An antibody Fv against the helical face of FliJ

The site on the flagellar protein FliJ of Halioglobus sp. posed a problem of mixed chemistry. Its helices displayed aromatic rings and leucines among glutamines and charged side chains, so a binder had to cover a greasy surface while accommodating its polar neighbors. All structures and binding effects described here were estimates from a structure prediction model, and none was measured.

The target sequence: MDVDKLGKVAGVAKSATQQSALDFKATQQAHRDKCDQLEQLQQFKREYEAQLESMGVQGMAARQLQDYRLFLGKLNQAIEEQTRAIHSAQQRLGDAREQWIARTRRSAALDQAVDHERLRQRQSRDKAEQREADEKSLARSSGSYDL

The starting Fv: VH: QVQLVQSGAEVKKPGSSVKVSCKASGGTSILYIDGWVRQAPGQGLEWVGSVMPVIDYTNYARKFQGRVTITADKSSNIAYMELTSLRFEDTAVYYCARADIVYDEERGRLIFIDFDVWGQGTTVTVSS VL: QSALTQPPSASGSPGQSVTISCTGTYNDVRRYLGVSWYQQHAGKVPKLMIFEDSERPSGVPDRFSGSKSGNTASLTVSGLQAEDEADYYCSSLDLATRRWVFGGGTKLTVL

This is the structural model for those sequences.
Amino acid sequence: MDVDKLGKVAGVAKSATQQSALDFKATQQAHRDKCDQLEQLQQFKREYEAQLESMGVQGMAARQLQDYRLFLGKLNQAIEEQTRAIHSAQQRLGDAREQWIARTRRSAALDQAVDHERLRQRQSRDKAEQREADEKSLARSSGSYDL
Amino acid sequence: QVQLVQSGAEVKKPGSSVKVSCKASGGTSILYIDGWVRQAPGQGLEWVGSVMPVIDYTNYARKFQGRVTITADKSSNIAYMELTSLRFEDTAVYYCARADIVYDEERGRLIFIDFDVWGQGTTVTVSS
Amino acid sequence: QSALTQPPSASGSPGQSVTISCTGTYNDVRRYLGVSWYQQHAGKVPKLMIFEDSERPSGVPDRFSGSKSGNTASLTVSGLQAEDEADYYCSSLDLATRRWVFGGGTKLTVL
């Protein structure tokens, strides 16, 4: 087995792992941002209702009350849409995490294969060197002849 | 942190239309309102209308109702103002501006910062 | 049409305090989300100086202060400096309808 070719494959796998880690981190941030945005919308709704209630909603003109109710309806719709976006972002986060784990395992397995092949080649060289040294020692010991 | 960049100056004839764009960069809030404010030569500030993109909610000044359309593209972070049936008195600098609604942890409530970020302005000249 | 009335001009000498008023006509200013004040130097874009009646954005010096009493909001510029010479506009927002109105503006001259 060619150690150089195996090493190149391991290098490509390491790069893919690094990219998947970046993708996982990006999907994590996207999910957090969407959750923060939902909290902002929900807090805005609570404060908006509280401020208008303190202003005396009962004393509002009919047009003002209609505008208020239309605005709340659109705000509720936005909250529902954001909730669905969070579920989608959660799925993408899970997929990115699984991909990162899988690529990390592949990279580790390839590193082990490189190490095993290097060890195998080193042991083969050591055995060859030991046989050569034994043959030289045997040739001297059995009577270097010139003969 | 948010910056607003508007489209270039326009020269238009009476009766025509103009559409001004406003591209925002930076910022992470979705609780914002893109407003349009104009200023005729030698005159004061006049609110034209606004849009809150997260809920697609628009309002216009009564003076412009029926002639103005304000839209926003959330994905590109660009807002537009289109004014139709132009008149000589529509000659003005048109500004986009952004108002933010943020949670203030110290006060424990939302605060309305109002228009704290302004575009550079777009001069619209209506002449024959 | 709701209007916010400002004096057309105001003046003061360096180091003095000047107050600019902003009065709602037939609207109760207490019903709006709060009064904001904008500074505009000649040829420049407006700059928000005060929001929610008395709050200052980051970077605005504390010599600019805002207050509101009844139907009248006030912007006070203390320790008047030459660079304070500008037009000043008040504005308010009706929370229920999301409609803004601006005052007519006040030209502040530093003598």

Residues were numbered sequentially along each chain. Antibody positions carry the prefix VH or VL, and target residues carry none. Each mutant was built on and compared with the template, the best design up to that point.

The first mutant combined VH D56N with VL L95D. The aspartate had made a backbone hydrogen bond with K74; the leucine had made one with Y48 and lain against Y48 and Q51. The pair produced weaker predicted binding. No reliable pose emerged, but a carboxylate beside an aromatic ring may have been costly to desolvate.

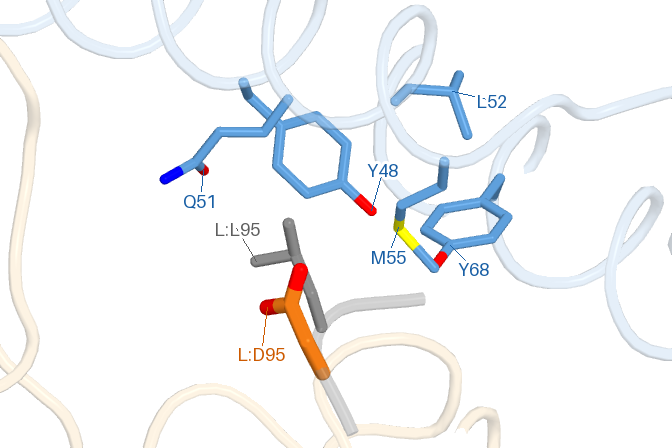
VL L95D near Y48, Q51 and L52, with the old side chain gray, the new one orange and target residues blue. Each close-up shows one of several predicted models, with close polar atoms joined by dashes; only those that persist from model to model count as bonds in the text.

VH S29I/I101L with VL L95F changed residues that had, respectively, grazed Q40, rested on F44, and met Y48 and Q51. According to the model, this likely diminished binding. Its placement was uncertain, though the result suggested that hydrophobic bulk alone was insufficient.

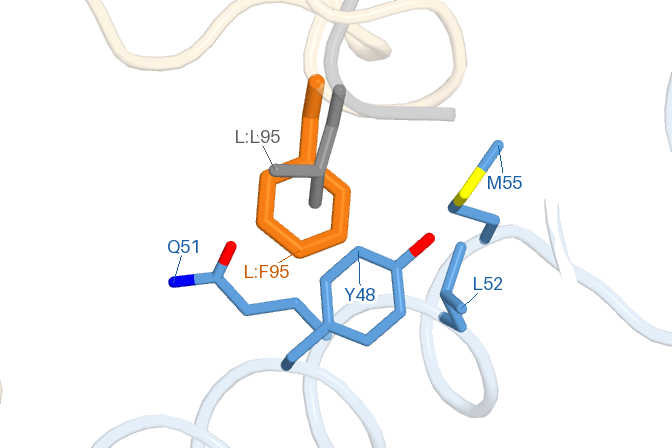
VL L95F beside Y48, Q51, L52 and M55.

In VH S29K/L110I with VL A96L, the serine had brushed Q40, the leucine had covered Q43, F44 and E47, and the alanine had skimmed a patch including Y48 and M60. Predicted affinity was about level with the template, which was kept. The lysine found no steady partner, the isoleucine traded Q43 for Y48, and the new leucine reached M55, apparently for no net benefit.

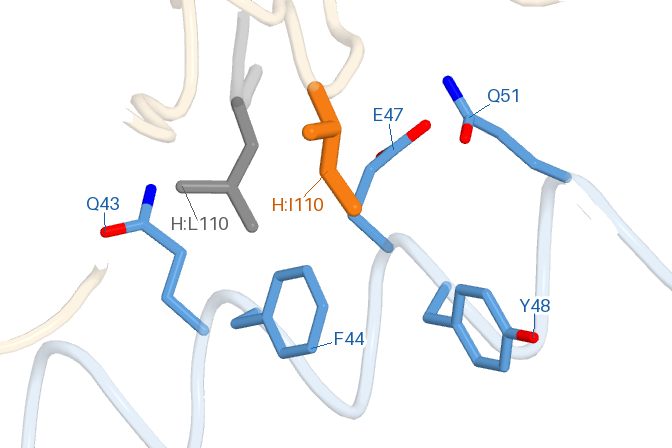
VH L110I among Q43, F44, E47 and Y48.

VH T28I/L31Y/R109K replaced a threonine without steady contacts, a leucine lying on Q40 and F44, and an arginine just reaching E47. The result was weaker computed binding. The complex was poorly defined; a tyrosine ring may have fitted badly beside F44.

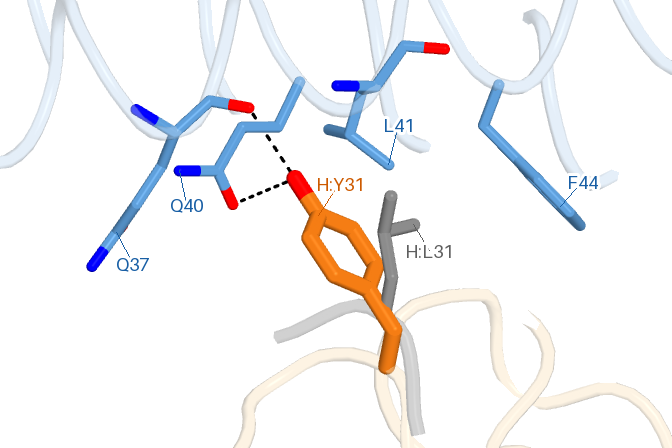
VH L31Y near Q37, Q40, L41 and F44.

VH I30Q/I55K altered two isoleucines, the first against Q37 and L41, the second against F71, K74 and L75. The model indicated greatly diminished binding and offered no trustworthy pose. Putting lysine on a hydrophobic patch, next to the like charge of K74, was a plausible cause.

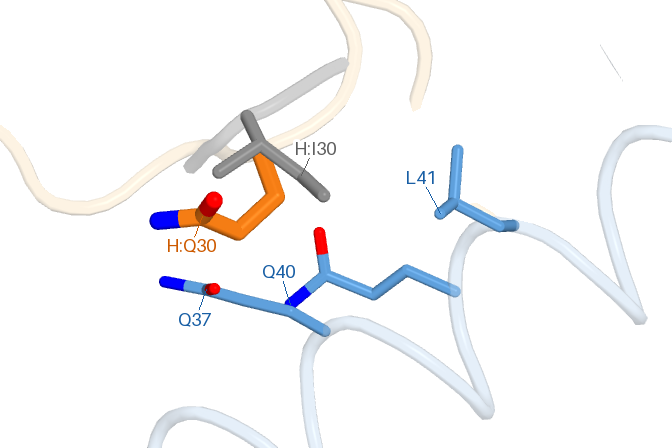
VH I30Q, laid onto the template's pose, with Q37, Q40 and L41.

VH L31F with VL R31H/A96N changed the leucine on Q40 and F44, an arginine with no stable partner, and the alanine skimming Y48 and M60. The mutant showed a large loss in predicted affinity. With the geometry unresolved, crowding by the ring and burial of the polar amide both remained possible.

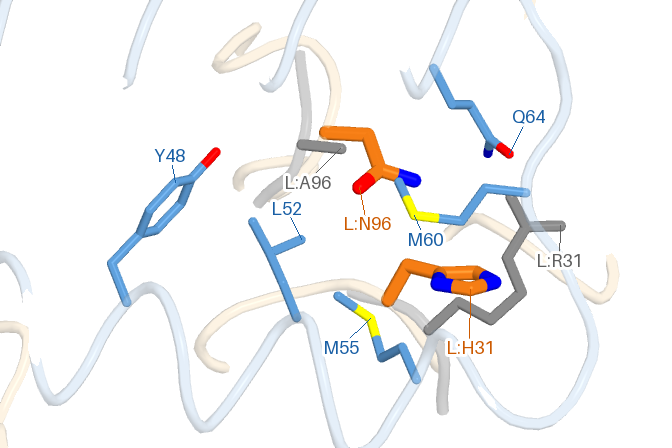
VL R31H/A96N with Y48, L52, M55, M60 and Q64.

VH S29L/L31H/I55F involved the serine near Q40, the leucine on Q40 and F44, and the isoleucine on F71, K74 and L75. These edits gave weaker modelled binding. No dependable contacts could be read, but flat rings may have been poor substitutes for branched aliphatic chains.

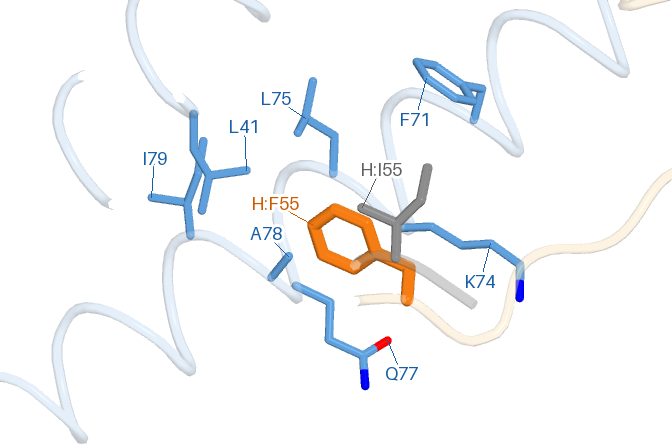
VH I55F, overlaid on the template's pose, near F71, K74, L75 and A78.

VH L31S/L110M with VL R31Y exchanged both leucines on F44 and the unengaged arginine. By the model's account, binding likely declined. The Fv could not be placed with confidence; serine would presumably have covered less of F44.

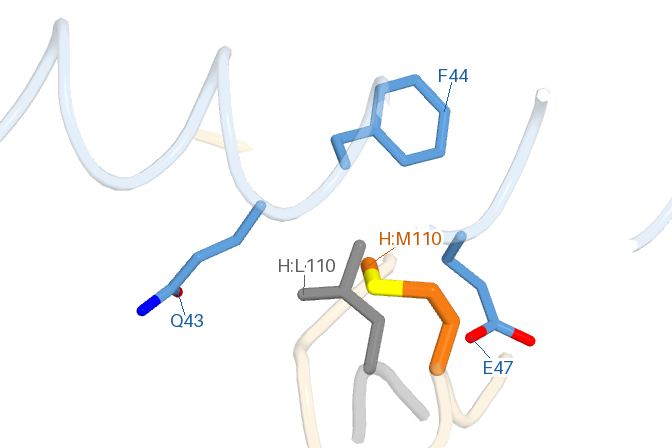
VH L110M beside Q43, F44 and E47.

VH T58I/D116E with VL R31Y changed only residues that lacked steady target contacts. Expected affinity fell below the template's. The pose was indeterminate, and the earlier contacts did not explain the loss.

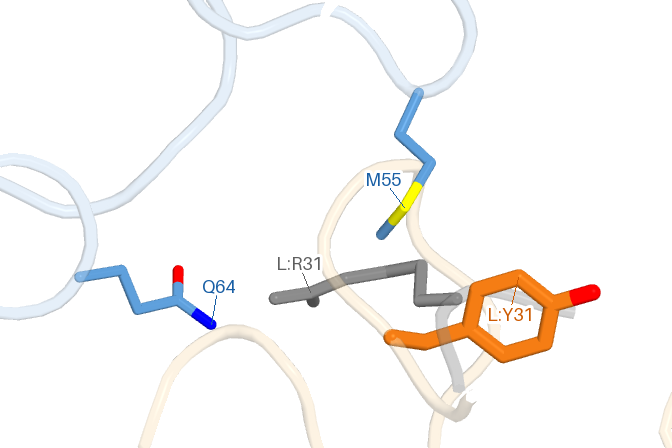
VL R31Y, superimposed on the template's pose, with M55 and Q64.

In VH I30T/Y103M with VL L95A, the isoleucine had met Q37 and L41, the tyrosine had grazed Q43, and the leucine had held Y48 and Q51. Predicted binding was essentially unaltered, and the template stayed. In a shifted pose, threonine retained Q37, methionine settled against Q43, and alanine made no lasting contact. The new packing may have offset what was lost.

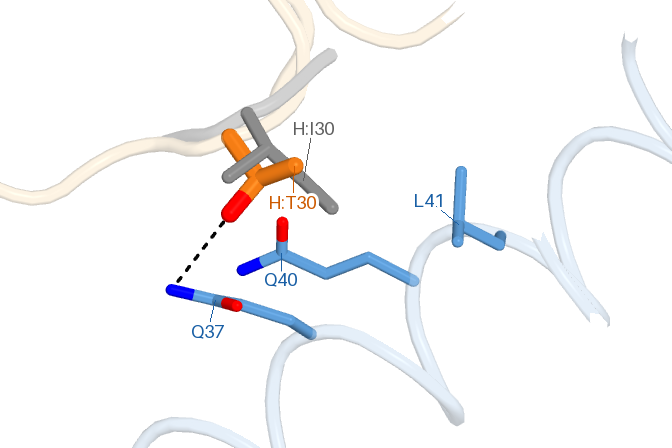
VH I30T near Q37, Q40 and L41.

VH Y57P/Y103F with VL L33Y replaced the tyrosine on F71 and K74, the tyrosine near Q43, and a leucine with no regular partner. The model pointed to sharply reduced binding, without a settled pose. Proline probably sacrificed aromatic packing and may have distorted CDR-H2.

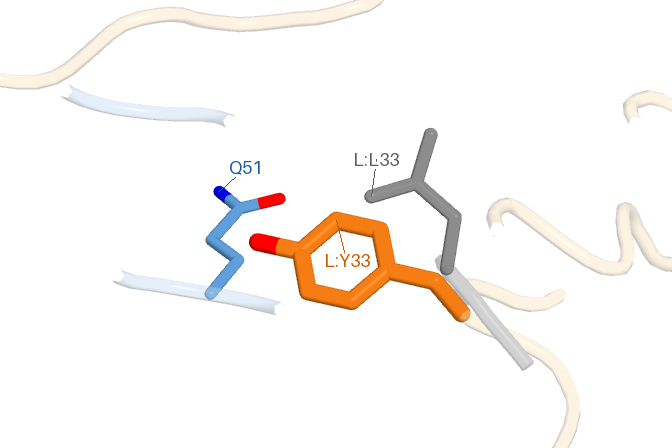
VL L33Y, laid onto the template's pose, with Q51.

Of the positions in VH T28S/V54I/A99M, only the valine had steadily touched the target, at L41. The mutant showed a gain in predicted affinity and became the template. Isoleucine still lay on L41, perhaps filling the space better with its extra carbon. Serine and methionine made no steady target contacts, but could have helped indirectly.

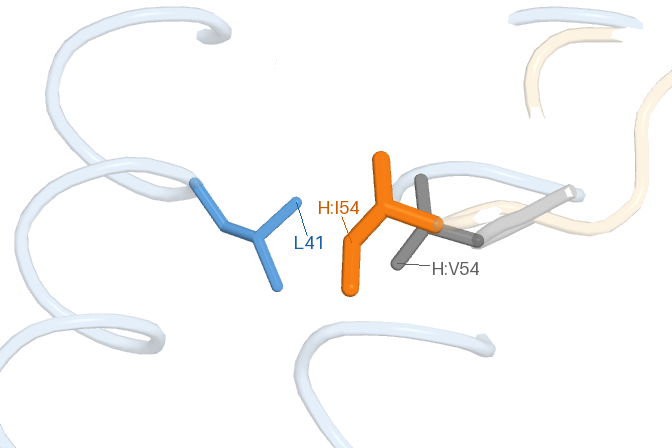
VH V54I beside L41.

VH L31I/D100S changed the leucine on Q40 and F44 and an aspartate with no stable target partner. This produced tighter predicted binding, and both edits were carried forward. VH I31 reached L41 as well as Q40 and F44. Elsewhere, VH I30 gained a backbone hydrogen bond with Q40, and VH R109 and VH F112 closed onto E47, although VH I55 left A78. Branching nearer the backbone may have suited the helix surface, or removing the charge may have resettled CDR-H3.

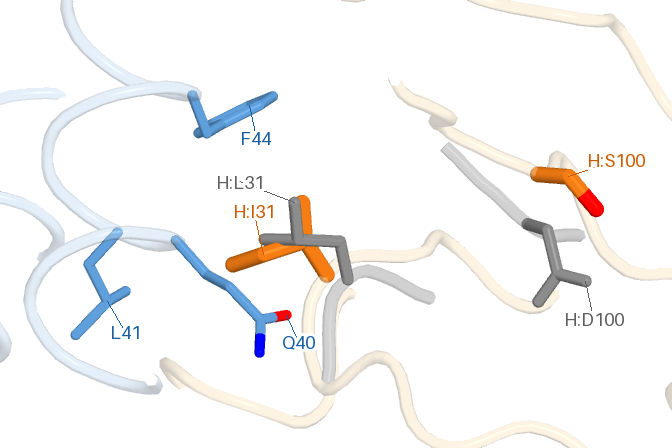
VH L31I/D100S with Q40, L41 and F44.

In VH Y57N/Y103H/L110I, the first tyrosine had hydrogen-bonded to D67 and covered L70, F71 and K74, the second had brushed Q43, and the leucine had spanned Q43, F44 and E47. Binding, as modelled, dropped steeply, and no convincing pose was found. Since VH L110I had been tolerated in an earlier combination, suspicion fell mainly on losing the ring of VH Y57.

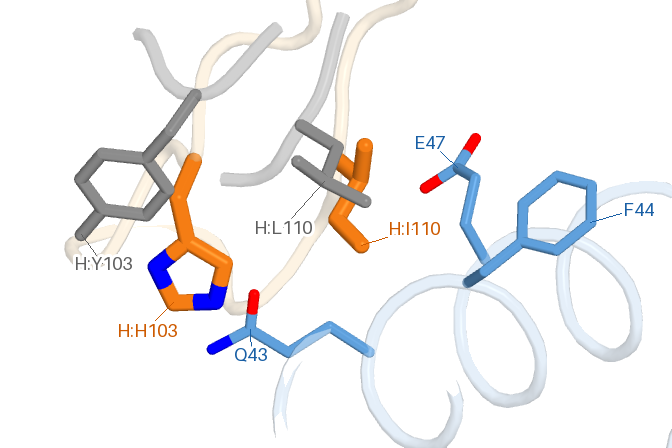
VH Y103H/L110I near Q43, F44 and E47.

VH I30N/F112Y replaced an isoleucine touching Q37 and Q40, with a backbone hydrogen bond to the latter, and a phenylalanine against F44, E47, Y48 and Q51. Computed affinity fell far below the template's. Asparagine only grazed Q40, and tyrosine kept only F44. VH I31 lost F44, VH Y57 its bond to D67, and VH R109 its packing on E47, although VH I54 gained Q37 and VH I55 regained A78. Added polarity at packing positions seemed to have loosened the wider interface.

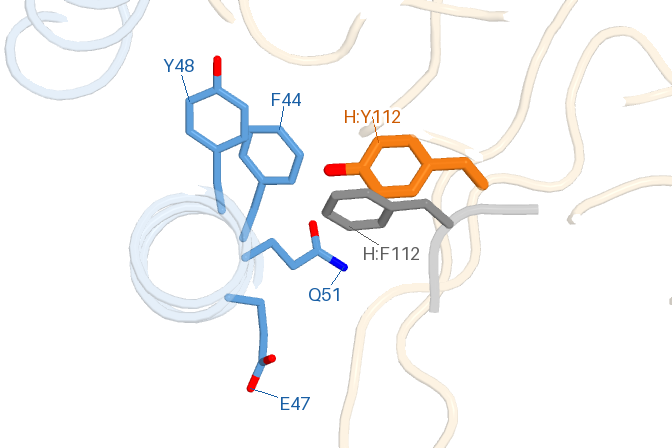
VH F112Y among F44, E47, Y48 and Q51.

VH I55W with VL Y32W changed the isoleucine on F71, K74 and L75 and a tyrosine on L52 and M55. The outcome was much weaker predicted binding. The arrangement was unclear, but either indole may have been too large for its site.

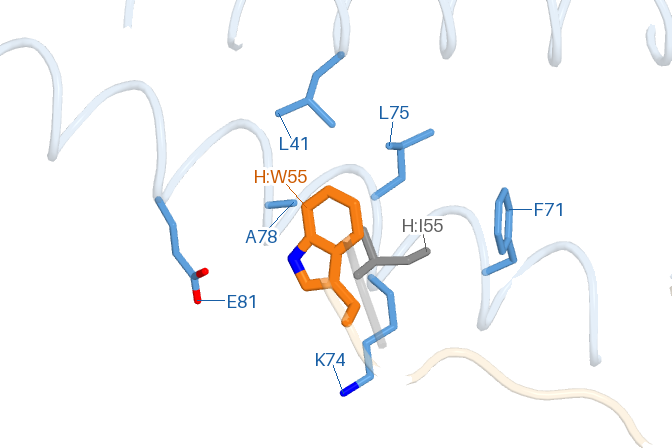
VH I55W, overlaid on the template's pose, near F71, K74, L75 and A78.

In VH S29Q with VL D94N/R98M, the serine had brushed Q40 and the aspartate had hydrogen-bonded to Q64. The arginine had hydrogen-bonded to Y48, formed a salt bridge with D67 and leaned on F71. According to the model, the edits likely enhanced binding, and they were adopted. Glutamine had no steady partner, asparagine scarcely reached Q64, and methionine kept F71. VH I55 recovered A78, and VH D56 gained a salt bridge and a backbone hydrogen bond with K74, while hydrogen bonds from VH I30, VH Y57 and VL A96 disappeared. Uncharged packing on F71 and a closer fit around K74 may have outweighed the lost polar bonds.

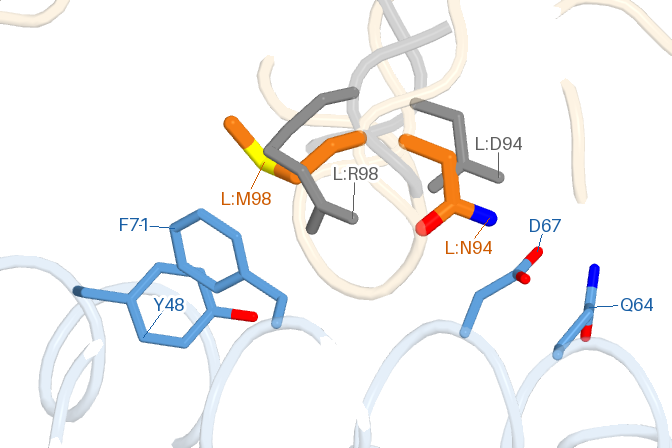
VL D94N/R98M with Y48, Q64, D67 and F71.

That mutant was the best design overall, carrying VH T28S/S29Q/L31I/V54I/A99M/D100S and VL D94N/R98M. It was predicted to bind far better than the starting Fv, with moderate confidence in its interface. No edit had been tested alone, so individual contributions remained inferences.

The final Fv: VH: QVQLVQSGAEVKKPGSSVKVSCKASGGSQIIYIDGWVRQAPGQGLEWVGSVMPIIDYTNYARKFQGRVTITADKSSNIAYMELTSLRFEDTAVYYCARMSIVYDEERGRLIFIDFDVWGQGTTVTVSS VL: QSALTQPPSASGSPGQSVTISCTGTYNDVRRYLGVSWYQQHAGKVPKLMIFEDSERPSGVPDRFSGSKSGNTASLTVSGLQAEDEADYYCSSLNLATMRWVFGGGTKLTVL

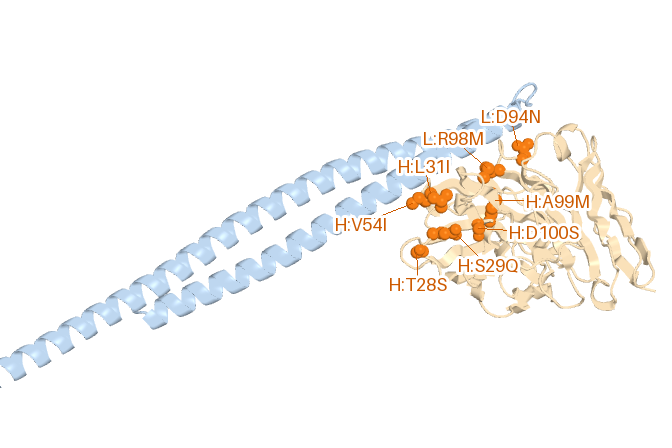
The final complex, with the target pale blue, the binder pale orange and side chains that differ from the start as orange spheres.

The predictions favored a hydrophobic center built largely of medium-sized side chains: VH I31 and VH I54 on L41, VH I55 on F71 and L75, VH M52 between F44 and F71, VH I101 and VH L110 on F44, and VL M98 on F71. Aromatic rings suited VH Y57 and VH F112. Charges were matched around this center, with VH D56 facing K74, VH R109 facing E47 and VL R99 facing D67. VH I30 on Q37 and Q40 and VL L95 on Y48 extended the packing, although one shifted pose tolerated smaller residues at both.

Within the combinations tried, the predictions disfavored rings or serine in place of VH I31, rings or lysine at VH I55, amides at VH I30, aspartate or phenylalanine at VL L95, a hydroxyl on VH F112, and removal of the VH Y57 ring. On the whole, they favored small adjustments of aliphatic shape over added aromatic bulk or polarity at the hydrophobic center.